The target is a DUF1890 domain-containing protein from the archaeal order Methanosarcinales, and the sequence used here may be just one domain of it.

Target sequence: MIKSQKEYRVLLLLGCPEVPVQTSLAIYLTDLLDRKGAQVTIAGNNAALELVRTADPAGHYIKDTADLDTTIGALAGKDVDADICYVFIHNDAGVSYLATASALVSGESVGIIFGKNAQVLGQQCDDLGLTNIHAKAVHNPRPLKSKILSEVERWAASTK

The starting design is an 85-residue minibinder: MKIKKKITEEEEKELEEKVREIAKEFGIKIIKMFVRRLKDGNLIFVIFEKKSIYAVIVRPKEEGYELEFSNKNKKFSLTLELNLQ

The two are predicted to dock like this:
């Protein structure tokens, strides 16, 4: 296994935690990225952050969290940046956050689209040229979990 | 010490119209535009033109507004000062 010597900054933007799989998939993605040597920050509203923290009470996975709207403001002010930003999307607000991240982040922005409307939201992103992965994942994380793994491998290969 | 003015909903609509006018003058054909209020009181407009994405950050000033247009892929950046009439 080849260790990366460059520390990449990765930003995760969470939506409102209305769909059960978001918290578990956010932690899964964080673990994958951490194993690749990335520094991960999870940005979300209070409810989303409370759920990820509650799921990780010992802080084994979640090392850095921030308020979602504060983070967007910091990106706009150029106080914060990322090599890649993953945006969790289950509704139109998520598409708007992906659009915003795509405009502000120096690196890549990729939508992670889930929930019962994932196909429609994926098409909306495709129409705008917004890179995304999607699966109808409400309670069952498996279809999106495999796509997340493939996406992390894609990104890790691109950083070499 | 200067305190940023809060952008009202009416001002947001007027700013949207100005952003569209300025984009037209630059030859930007808007396919989709998103607006978002930032926590610091600024606005951001995100403009899609086919495969291009523009950001327009609107910062309220004591007198008027500062508009910063940018597109990271085209290395385009322009800052304008604006007063609504």
């Amino acid at each position: 296994m080849i260790k990366s010597q460059k520390e990449y900054r990765v930003l995760l933007l969470l939506g409102c935690p209305e769909v059960p799989v978001q918290t578990s998939l956010a932690i899964y993605l964080t673990d994958l990225l951490d194993r690749k040597g990335a520094q991960v920050t999870i940005a979300g509203n209070n409810a989303a952050l409370e759920l990820v923290r509650t799921a990780d009470p010992a802080g084994h996975y979640i090392k850095d969290t921030a308020d979602l709207d504060t983070t967007i403001g910091a990106l706009a002010g150029k106080d914060v940046d990322a090599d890649i930003c993953y945006v969790f999307i289950h509704n139109d607000a998520g598409v708007s956050y992906l659009a915003t991240a795509s405009a502000l982040v120096s690196g890549e922005s990729v939508g992670i689209i889930f929930g019962k409307n994932a196909q429609v939201l994926g098409q909306q992103c495709d129409d705008l040229g917004l890179t995304n992965i999607h699966a109808k994942a409400v309670h069952n994380p498996r279809p999106l979990k495999s796509k997340i793994l493939s996406e992390v491998e894609r990104w890790a290969a691109s950083t070499k | 010490m200067k305190i940023k003015k809060k952008i009202t909903e009416e001002e947001e609509k007027e700013l949207e119209e100005k952003v569209r006018e300025i984009a037209k003058e630059f030859g930007i054909k808007i396919i989709k535009m998103f607006v978002r209020r930032l926590k610091d009181g600024n606005l951001i407009f995100v403009i899609f033109e086919k495969k291009s994405i523009y950001a327009v950050i609107v910062r309220p000033k004591e007198e008027g507004y500062e508009l910063e247009f940018s597109n990271k892929n085209k290395k385009f950046s322009l800052t304008l000062e604006l007063n609504l009439q």

The site lies mostly on target helices. It includes a nonpolar patch around Ala99, Ala103 and Leu128, the polar side chains of Ser96 and Thr100, an acidic edge at Asp67 and Asp69, and a loop running from Val105 to Gly107.

Every structure and outcome below is computed, and none has been measured. Each trial changes the binder and is compared with the template, the best design up to that point.

## Trial 1: Positions 39, 59 and 72

What happens with serine in place of Lys39, tryptophan in place of Arg59 and asparagine in place of Lys72?

Prediction: The variant is much less likely to bind, by the model. Lys39 forms a salt bridge with target Asp67, while Lys72 hydrogen-bonds to the target backbone at Ser102, Val105 and Gly107. Their shorter, neutral replacements keep none of these bonds, and Trp59 only grazes the target. The starting design remains the template.

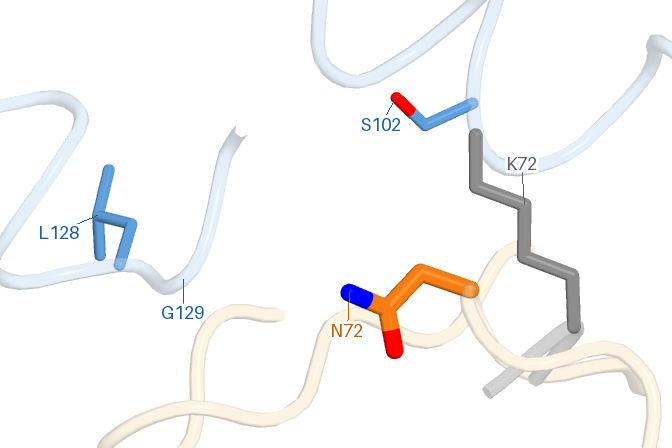
Asparagine in place of Lys72 near target Ser102, with the old binder overlaid on the new pose, the old side chain gray, the new one orange and target residues blue. These views use one predicted model apiece and draw its polar contacts as dashes; the discussion ignores those that don't recur across predictions.

## Trial 2: Positions 34, 46 and 48

How does the binder fare with leucine in place of Phe34, asparagine in place of Val46 and glutamate in place of Phe48?

Prediction: By the model, it is far less likely to bind. All three original side chains rest on target Ala99, and all three positions lose that contact as the binder shifts. Asn46 gains hydrogen bonds to target Ser96 and Thr100, but these apparently cannot repay the lost nonpolar packing. The changes are dropped.

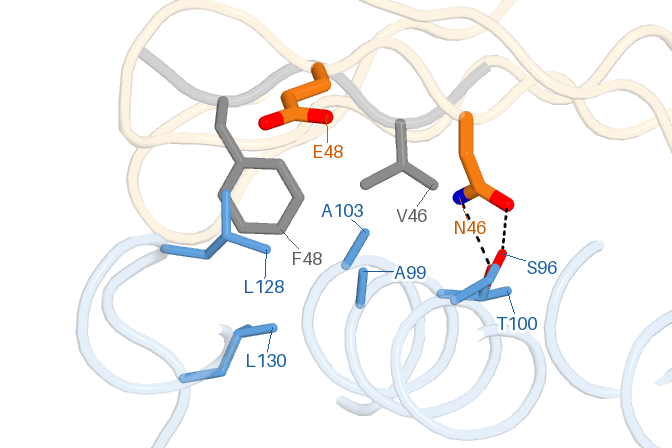
Asparagine in place of Val46 and glutamate in place of Phe48, with target Ser96, Ala99, Thr100 and Leu128.

## Trial 3: Positions 38, 68 and 72

What about tyrosine in place of Leu38, aspartate in place of Glu68 and leucine in place of Lys72?

Prediction: Binding becomes much less likely, and the model cannot place the binder reliably. New contacts are therefore unknown. Leucine has no side-chain donor to replace the hydrogen bonds of Lys72, and aspartate has less reach than Glu68 toward target Lys78, so either could contribute. The template stays.

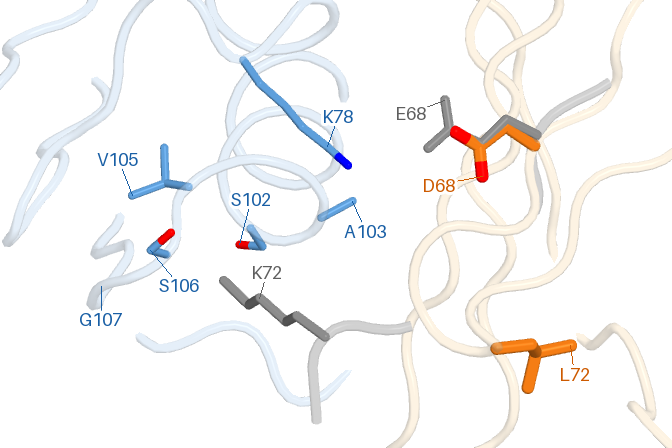
Leucine in place of Lys72 and aspartate in place of Glu68, overlaid on the template's pose beside target Lys78, Ser102 and Val105.

## Trial 4: Positions 34, 48 and 55

What follows from leucine in place of Phe34, arginine in place of Phe48 and phenylalanine in place of Ala55?

Prediction: This design is far less likely to bind, by the model, and has no dependable pose. Both rings that cover target Ala99 and Leu128 are gone, one exchanged for a charge that probably suits this greasy surface poorly. Phe55 may also crowd target Ala103 and Leu104. Nothing is kept.

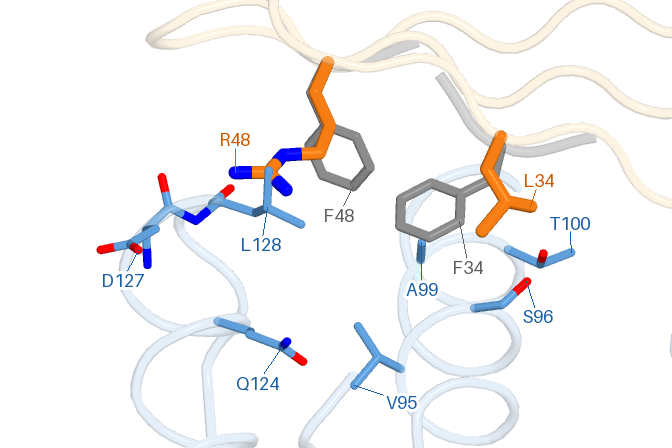
Arginine in place of Phe48 and leucine in place of Phe34, overlaid on the template's pose near target Ser96, Ala99 and Leu128.

## Trial 5: Positions 32, 39 and 57

What comes of methionine in place of Lys32, leucine in place of Lys39 and alanine in place of Ile57?

Prediction: The model makes binding much less likely. Met32 lies against target Leu128 as the lysine does. Leu39 still touches target Asp69 but cannot pair with Asp67, and Ala57 falls short of target Ala76. Those two losses are the likelier causes, and the template stands.

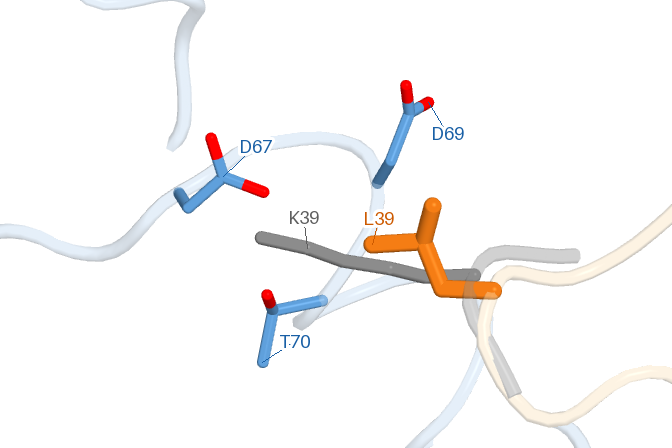
Leucine in place of Lys39, with target Asp67, Asp69 and Thr70.

## Trial 6: Positions 39, 44 and 59

What happens with glutamate in place of Lys39, methionine in place of Ile44 and proline in place of Arg59?

Prediction: The variant is less likely to bind, by the model. Glu39 brings a negative charge close to target Asp67 and Asp69, probably turning attraction into repulsion. The binder moves, Met44 settles on target Ser96, Tyr97 and Thr100, and binder Arg36 loses hydrogen bonds. Proline may also disturb its strand. These changes are set aside.

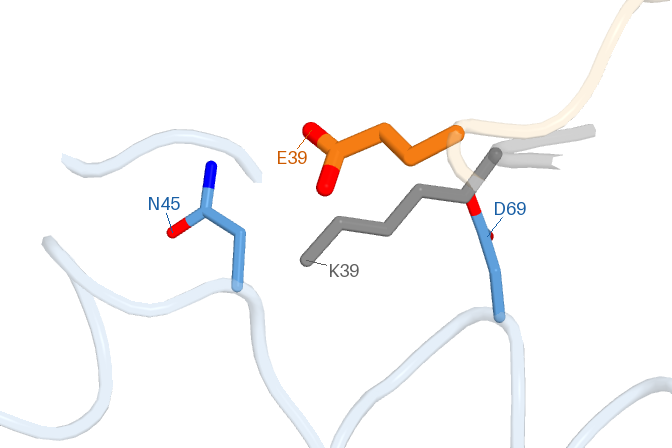
Glutamate in place of Lys39 near target Asp69, with the old binder overlaid on the new pose.

## Trial 7: Positions 34, 48 and 68

How about histidine in place of Phe34, methionine in place of Phe48 and glutamine in place of Glu68?

Prediction: By the model, binding is less likely. His34 keeps contact with target Ser96 but gives up Ala99 and Leu128. Met48 preserves much of the ring's packing, though it misses target Leu130, and neutral Gln68 loses the salt bridge to target Lys78. Several modest losses may add up. The template is unchanged.

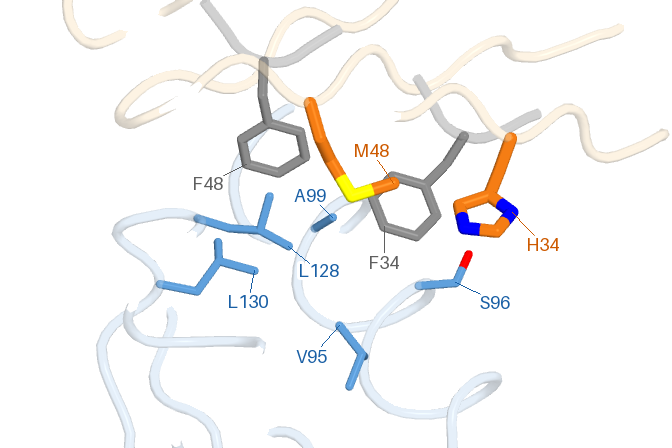
Methionine in place of Phe48 and histidine in place of Phe34, with target Ser96, Ala99, Leu128 and Leu130.

## Trial 8: Positions 35, 36 and 39

What results from threonine in place of Val35, glutamine in place of Arg36 and arginine in place of Lys39?

Prediction: This variant is more likely to bind, by the model, and becomes the template. Gln36 keeps the hydrogen bonds to target Ser96 and Thr100, loses the one to Tyr97, and packs against Tyr97 and Thr100. Arg39 preserves the salt bridge to target Asp67 and adds a backbone hydrogen bond with Asp69, while Thr35 just brushes the target.

Binder Phe34, Leu38 and Val46 also gain contacts, although Ile44 eases off target Leu104. A snugger fit may explain the gain, but no single change can take the credit.

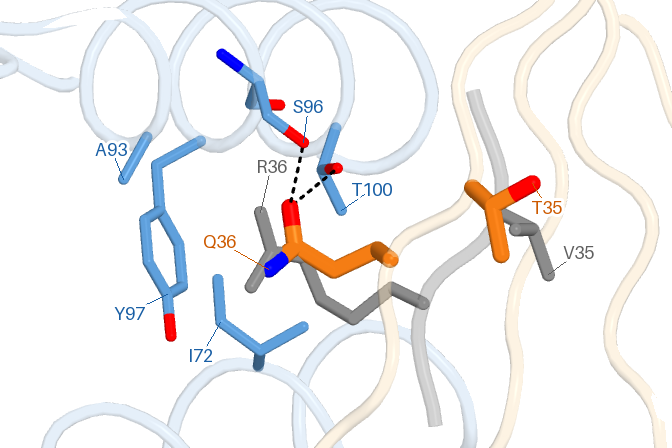
Glutamine in place of Arg36 and threonine in place of Val35, with target Ser96, Tyr97 and Thr100.

## Trial 9: Positions 44, 55 and 57

What happens with methionine in place of Ile44, tyrosine in place of Ala55 and methionine in place of Ile57?

Prediction: The design is less likely to bind, by the model. Tyr55 makes new contacts with target Ala99 and Ala103, and Met44 meets target Thr100. However, the binder shifts, Phe34 leaves target Val95 and Ala99, and Met57 loses target Ala76. The added bulk may displace existing packing. The trial 8 template stays.

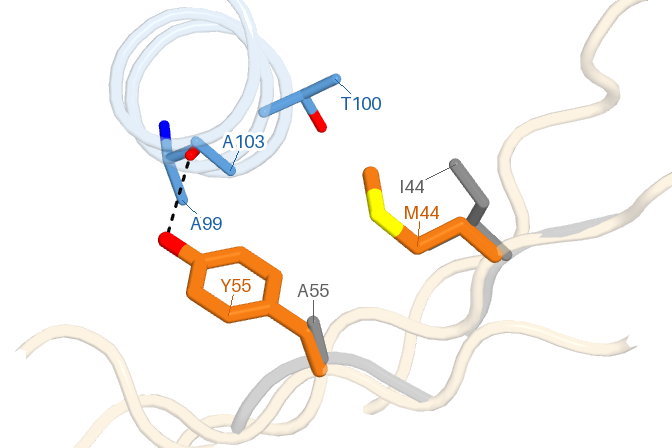
Tyrosine in place of Ala55 and methionine in place of Ile44 near target Ala99, Thr100 and Ala103, with the old binder overlaid on the new pose.

## Trial 10: Positions 38, 40 and 72

What about tryptophan in place of Leu38, histidine in place of Asp40 and isoleucine in place of Lys72?

Prediction: The model finds this much less likely to bind. Ile72 touches target Ala103 but cannot make the lysine's hydrogen bonds. Trp38 trades target Ile72 for Gly73, and His40 hardly reaches the target. The binder also slides, drawing Phe34 off target Ala99, perhaps because the lysine no longer anchors it. All three are dropped.

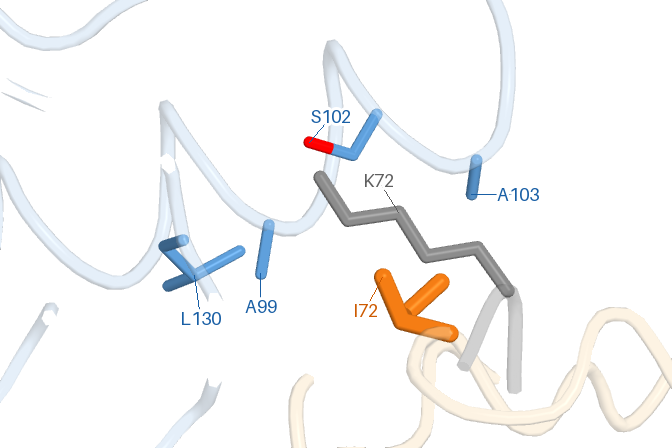
Isoleucine in place of Lys72 near target Ser102 and Ala103, with the old binder overlaid on the new pose.

## Trial 11: Positions 40, 42 and 53

What comes of lysine in place of Asp40, tryptophan in place of Asn42 and leucine in place of Ile53?

Prediction: Binding is less likely, by the model. Lys40 makes no lasting contact, Trp42 gains packing on target Gly73 and Ala76, and Leu53 adds target Ser102 to the existing contact with Ala103. These contacts do not explain the decline. The template holds.

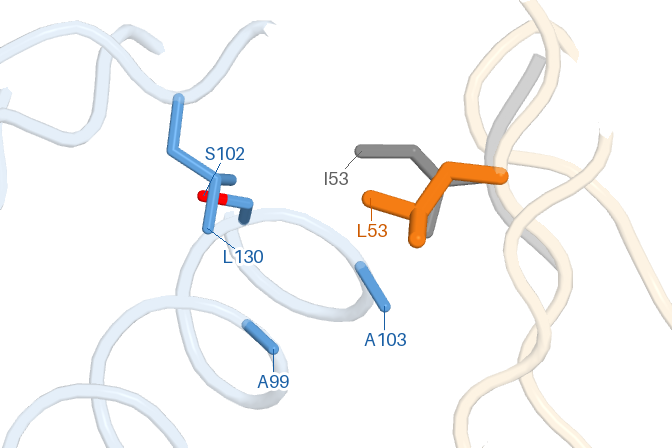
Leucine in place of Ile53, with target Ala99, Ser102, Ala103 and Leu130.

## Trial 12: Positions 31, 74 and 75

What follows from arginine in place of Ile31, threonine in place of Lys74 and glycine in place of Lys75?

Prediction: By the model, the binder is more likely to bind. Ile31 has no stable contact, whereas the longer Arg31 hydrogen-bonds to the backbone of target Asp127. Positions 74 and 75 stay out of the interface. The new bond is a plausible cause, though indirect effects of the other changes remain possible. All three enter the new template.

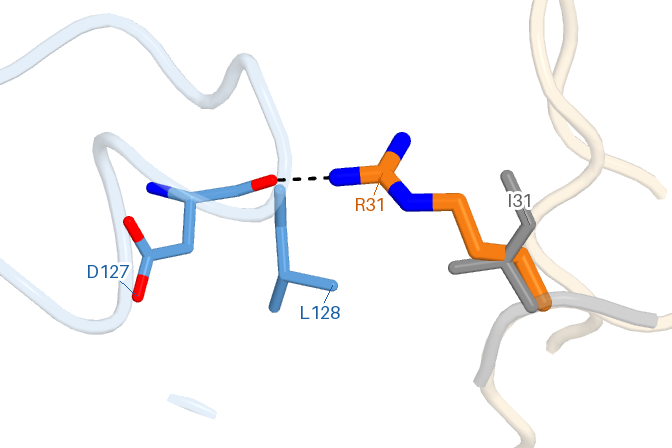
Arginine in place of Ile31, with target Asp127 and Leu128.

## Trial 13: Positions 31, 44 and 48

How does the binder fare with histidine in place of Arg31, valine in place of Ile44 and alanine in place of Phe48?

Prediction: It is less likely to bind, by the model. His31 rests on target Leu128 without the bond to Asp127, and Val44 only skims the surface. Ala48 loses the ring's packing on target Ala99 and Leu130 and scarcely meets Leu128, probably leaving the patch poorly covered. The trial 12 template stays.

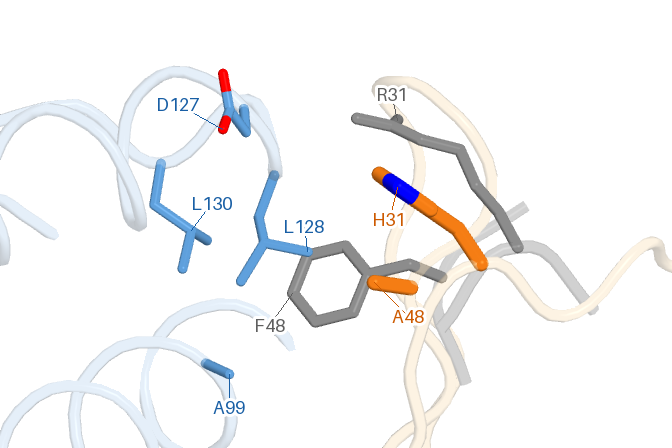
Alanine in place of Phe48 and histidine in place of Arg31, with target Ala99, Asp127, Leu128 and Leu130.

## Trial 14: Positions 55, 57 and 72

What happens with aspartate in place of Ala55, valine in place of Ile57 and histidine in place of Lys72?

Prediction: The variant is far less likely to bind, and the model settles on no trustworthy pose. Histidine probably lacks the reach to reproduce the lysine's bonds to the target backbone. Asp55 would also put a charge near nonpolar target Ala103 and Leu104. None of the changes is retained.

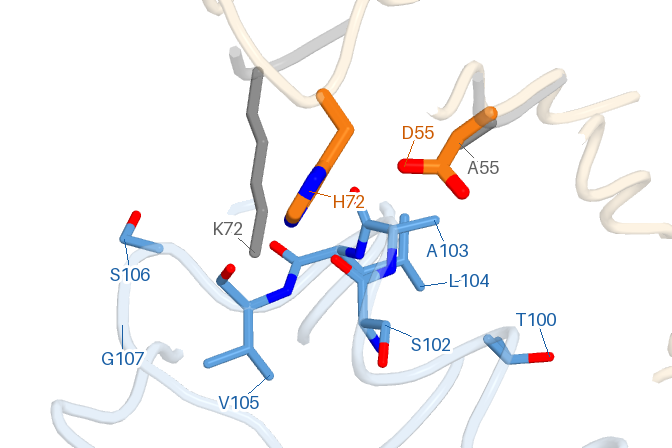
Histidine in place of Lys72 and aspartate in place of Ala55, overlaid on the template's pose near target Ser102, Ala103 and Val105.

## Trial 15: Positions 38, 48 and 57

What results from valine in place of Leu38, tryptophan in place of Phe48 and valine in place of Ile57?

Prediction: By the model, binding is much less likely. Trp48 gains a hydrogen bond to the backbone of target Leu128 but leaves Ala99. Val38 loses target Asp69, and neighbouring Arg39 loses its backbone bond there, while Val57 still reaches target Ala76. These losses may matter, though they do not clearly explain so large a fall. The template stands.

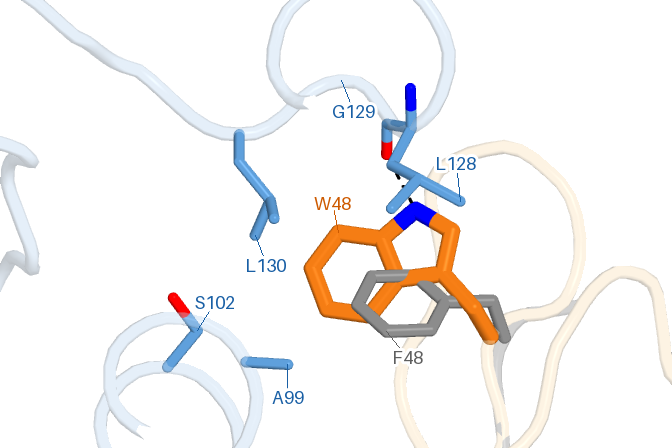
Tryptophan in place of Phe48, with target Ala99, Leu128, Gly129 and Leu130.

## Trial 16: Positions 50, 64 and 85

What about proline in place of Lys50, histidine in place of Gly64 and asparagine in place of Gln85?

Prediction: The variant is about as likely to bind as the template, by the model. These loop positions make no persistent contact with the target before or after, which fits the flat result. The changes are not adopted.

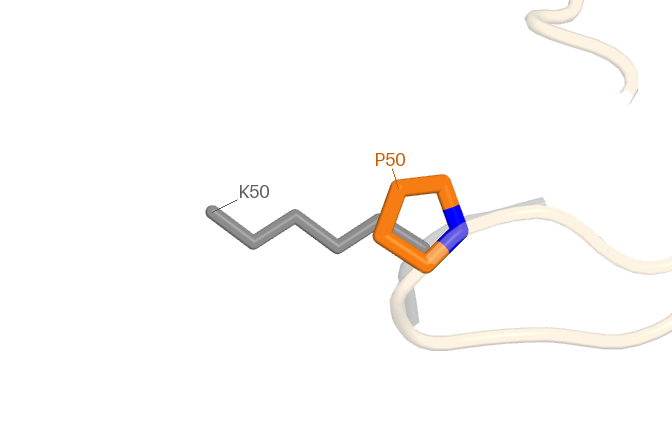
Proline in place of Lys50, with no target residue close enough to draw.

## Trial 17: Positions 3, 40 and 65

What comes of valine in place of Ile3, serine in place of Asp40 and phenylalanine in place of Tyr65?

Prediction: The modelled likelihood of binding is essentially unchanged. Neither the old nor the new side chains engage the target consistently, and the template is kept.

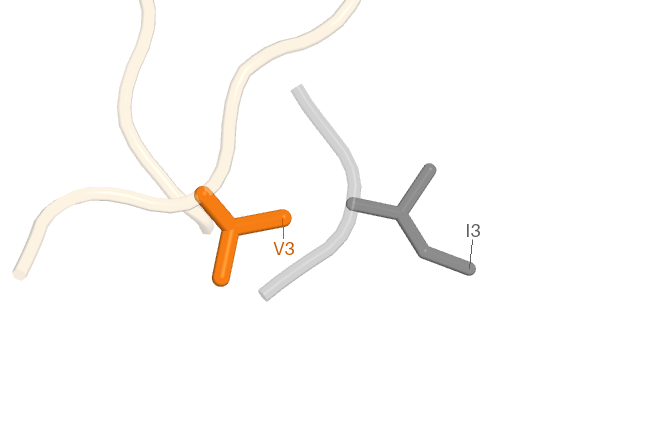
Valine in place of Ile3, with the old binder overlaid on the new pose and no target residue close enough to draw.

## What this target wants

The best design comes from trial 12 and carries Arg31, Thr35, Gln36, Arg39, Thr74 and Gly75. By the model, it is far more likely to bind than the starting design, and its interface is predicted with confidence.

Final sequence: MKIKKKITEEEEKELEEKVREIAKEFGIKIRKMFTQRLRDGNLIFVIFEKKSIYAVIVRPKEEGYELEFSNKNTGFSLTLELNLQ

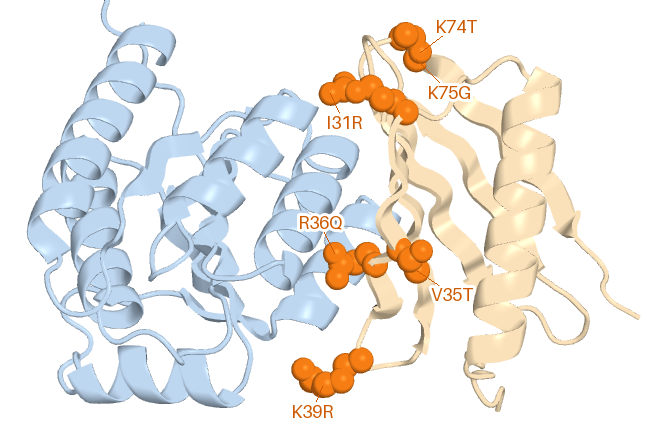
The final complex, with the target pale blue, the binder pale orange and side chains that differ from the start as orange spheres.

Because changes always come in groups, preferences at single positions are inferences. The predictions favor a nonpolar centre, with binder Phe34, Val46 and Phe48 covering target Ala99 and both rings reaching Leu128. Binder Leu38, Ile53 and Ile57 extend that packing to target Ile72, Ala103 and Ala76, respectively.

Around this centre, they favor long polar side chains. Binder Lys72 bonds to the target backbone at Ser102, Val105 and Gly107, and every variant lacking it fares much worse. Position 39 suits a positive charge facing target Asp67. Binder Gln36 pairs with target Ser96 and Thr100, and Arg31 reaches the backbone of target Asp127.

The predictions weigh against replacing Lys72 or either central phenylalanine, putting a neutral or acidic residue at 39, and adding bulk or charge at 55. Extra contacts alone are not enough: the favored designs add them while keeping the central packing and the anchors at 39 and 72 in place.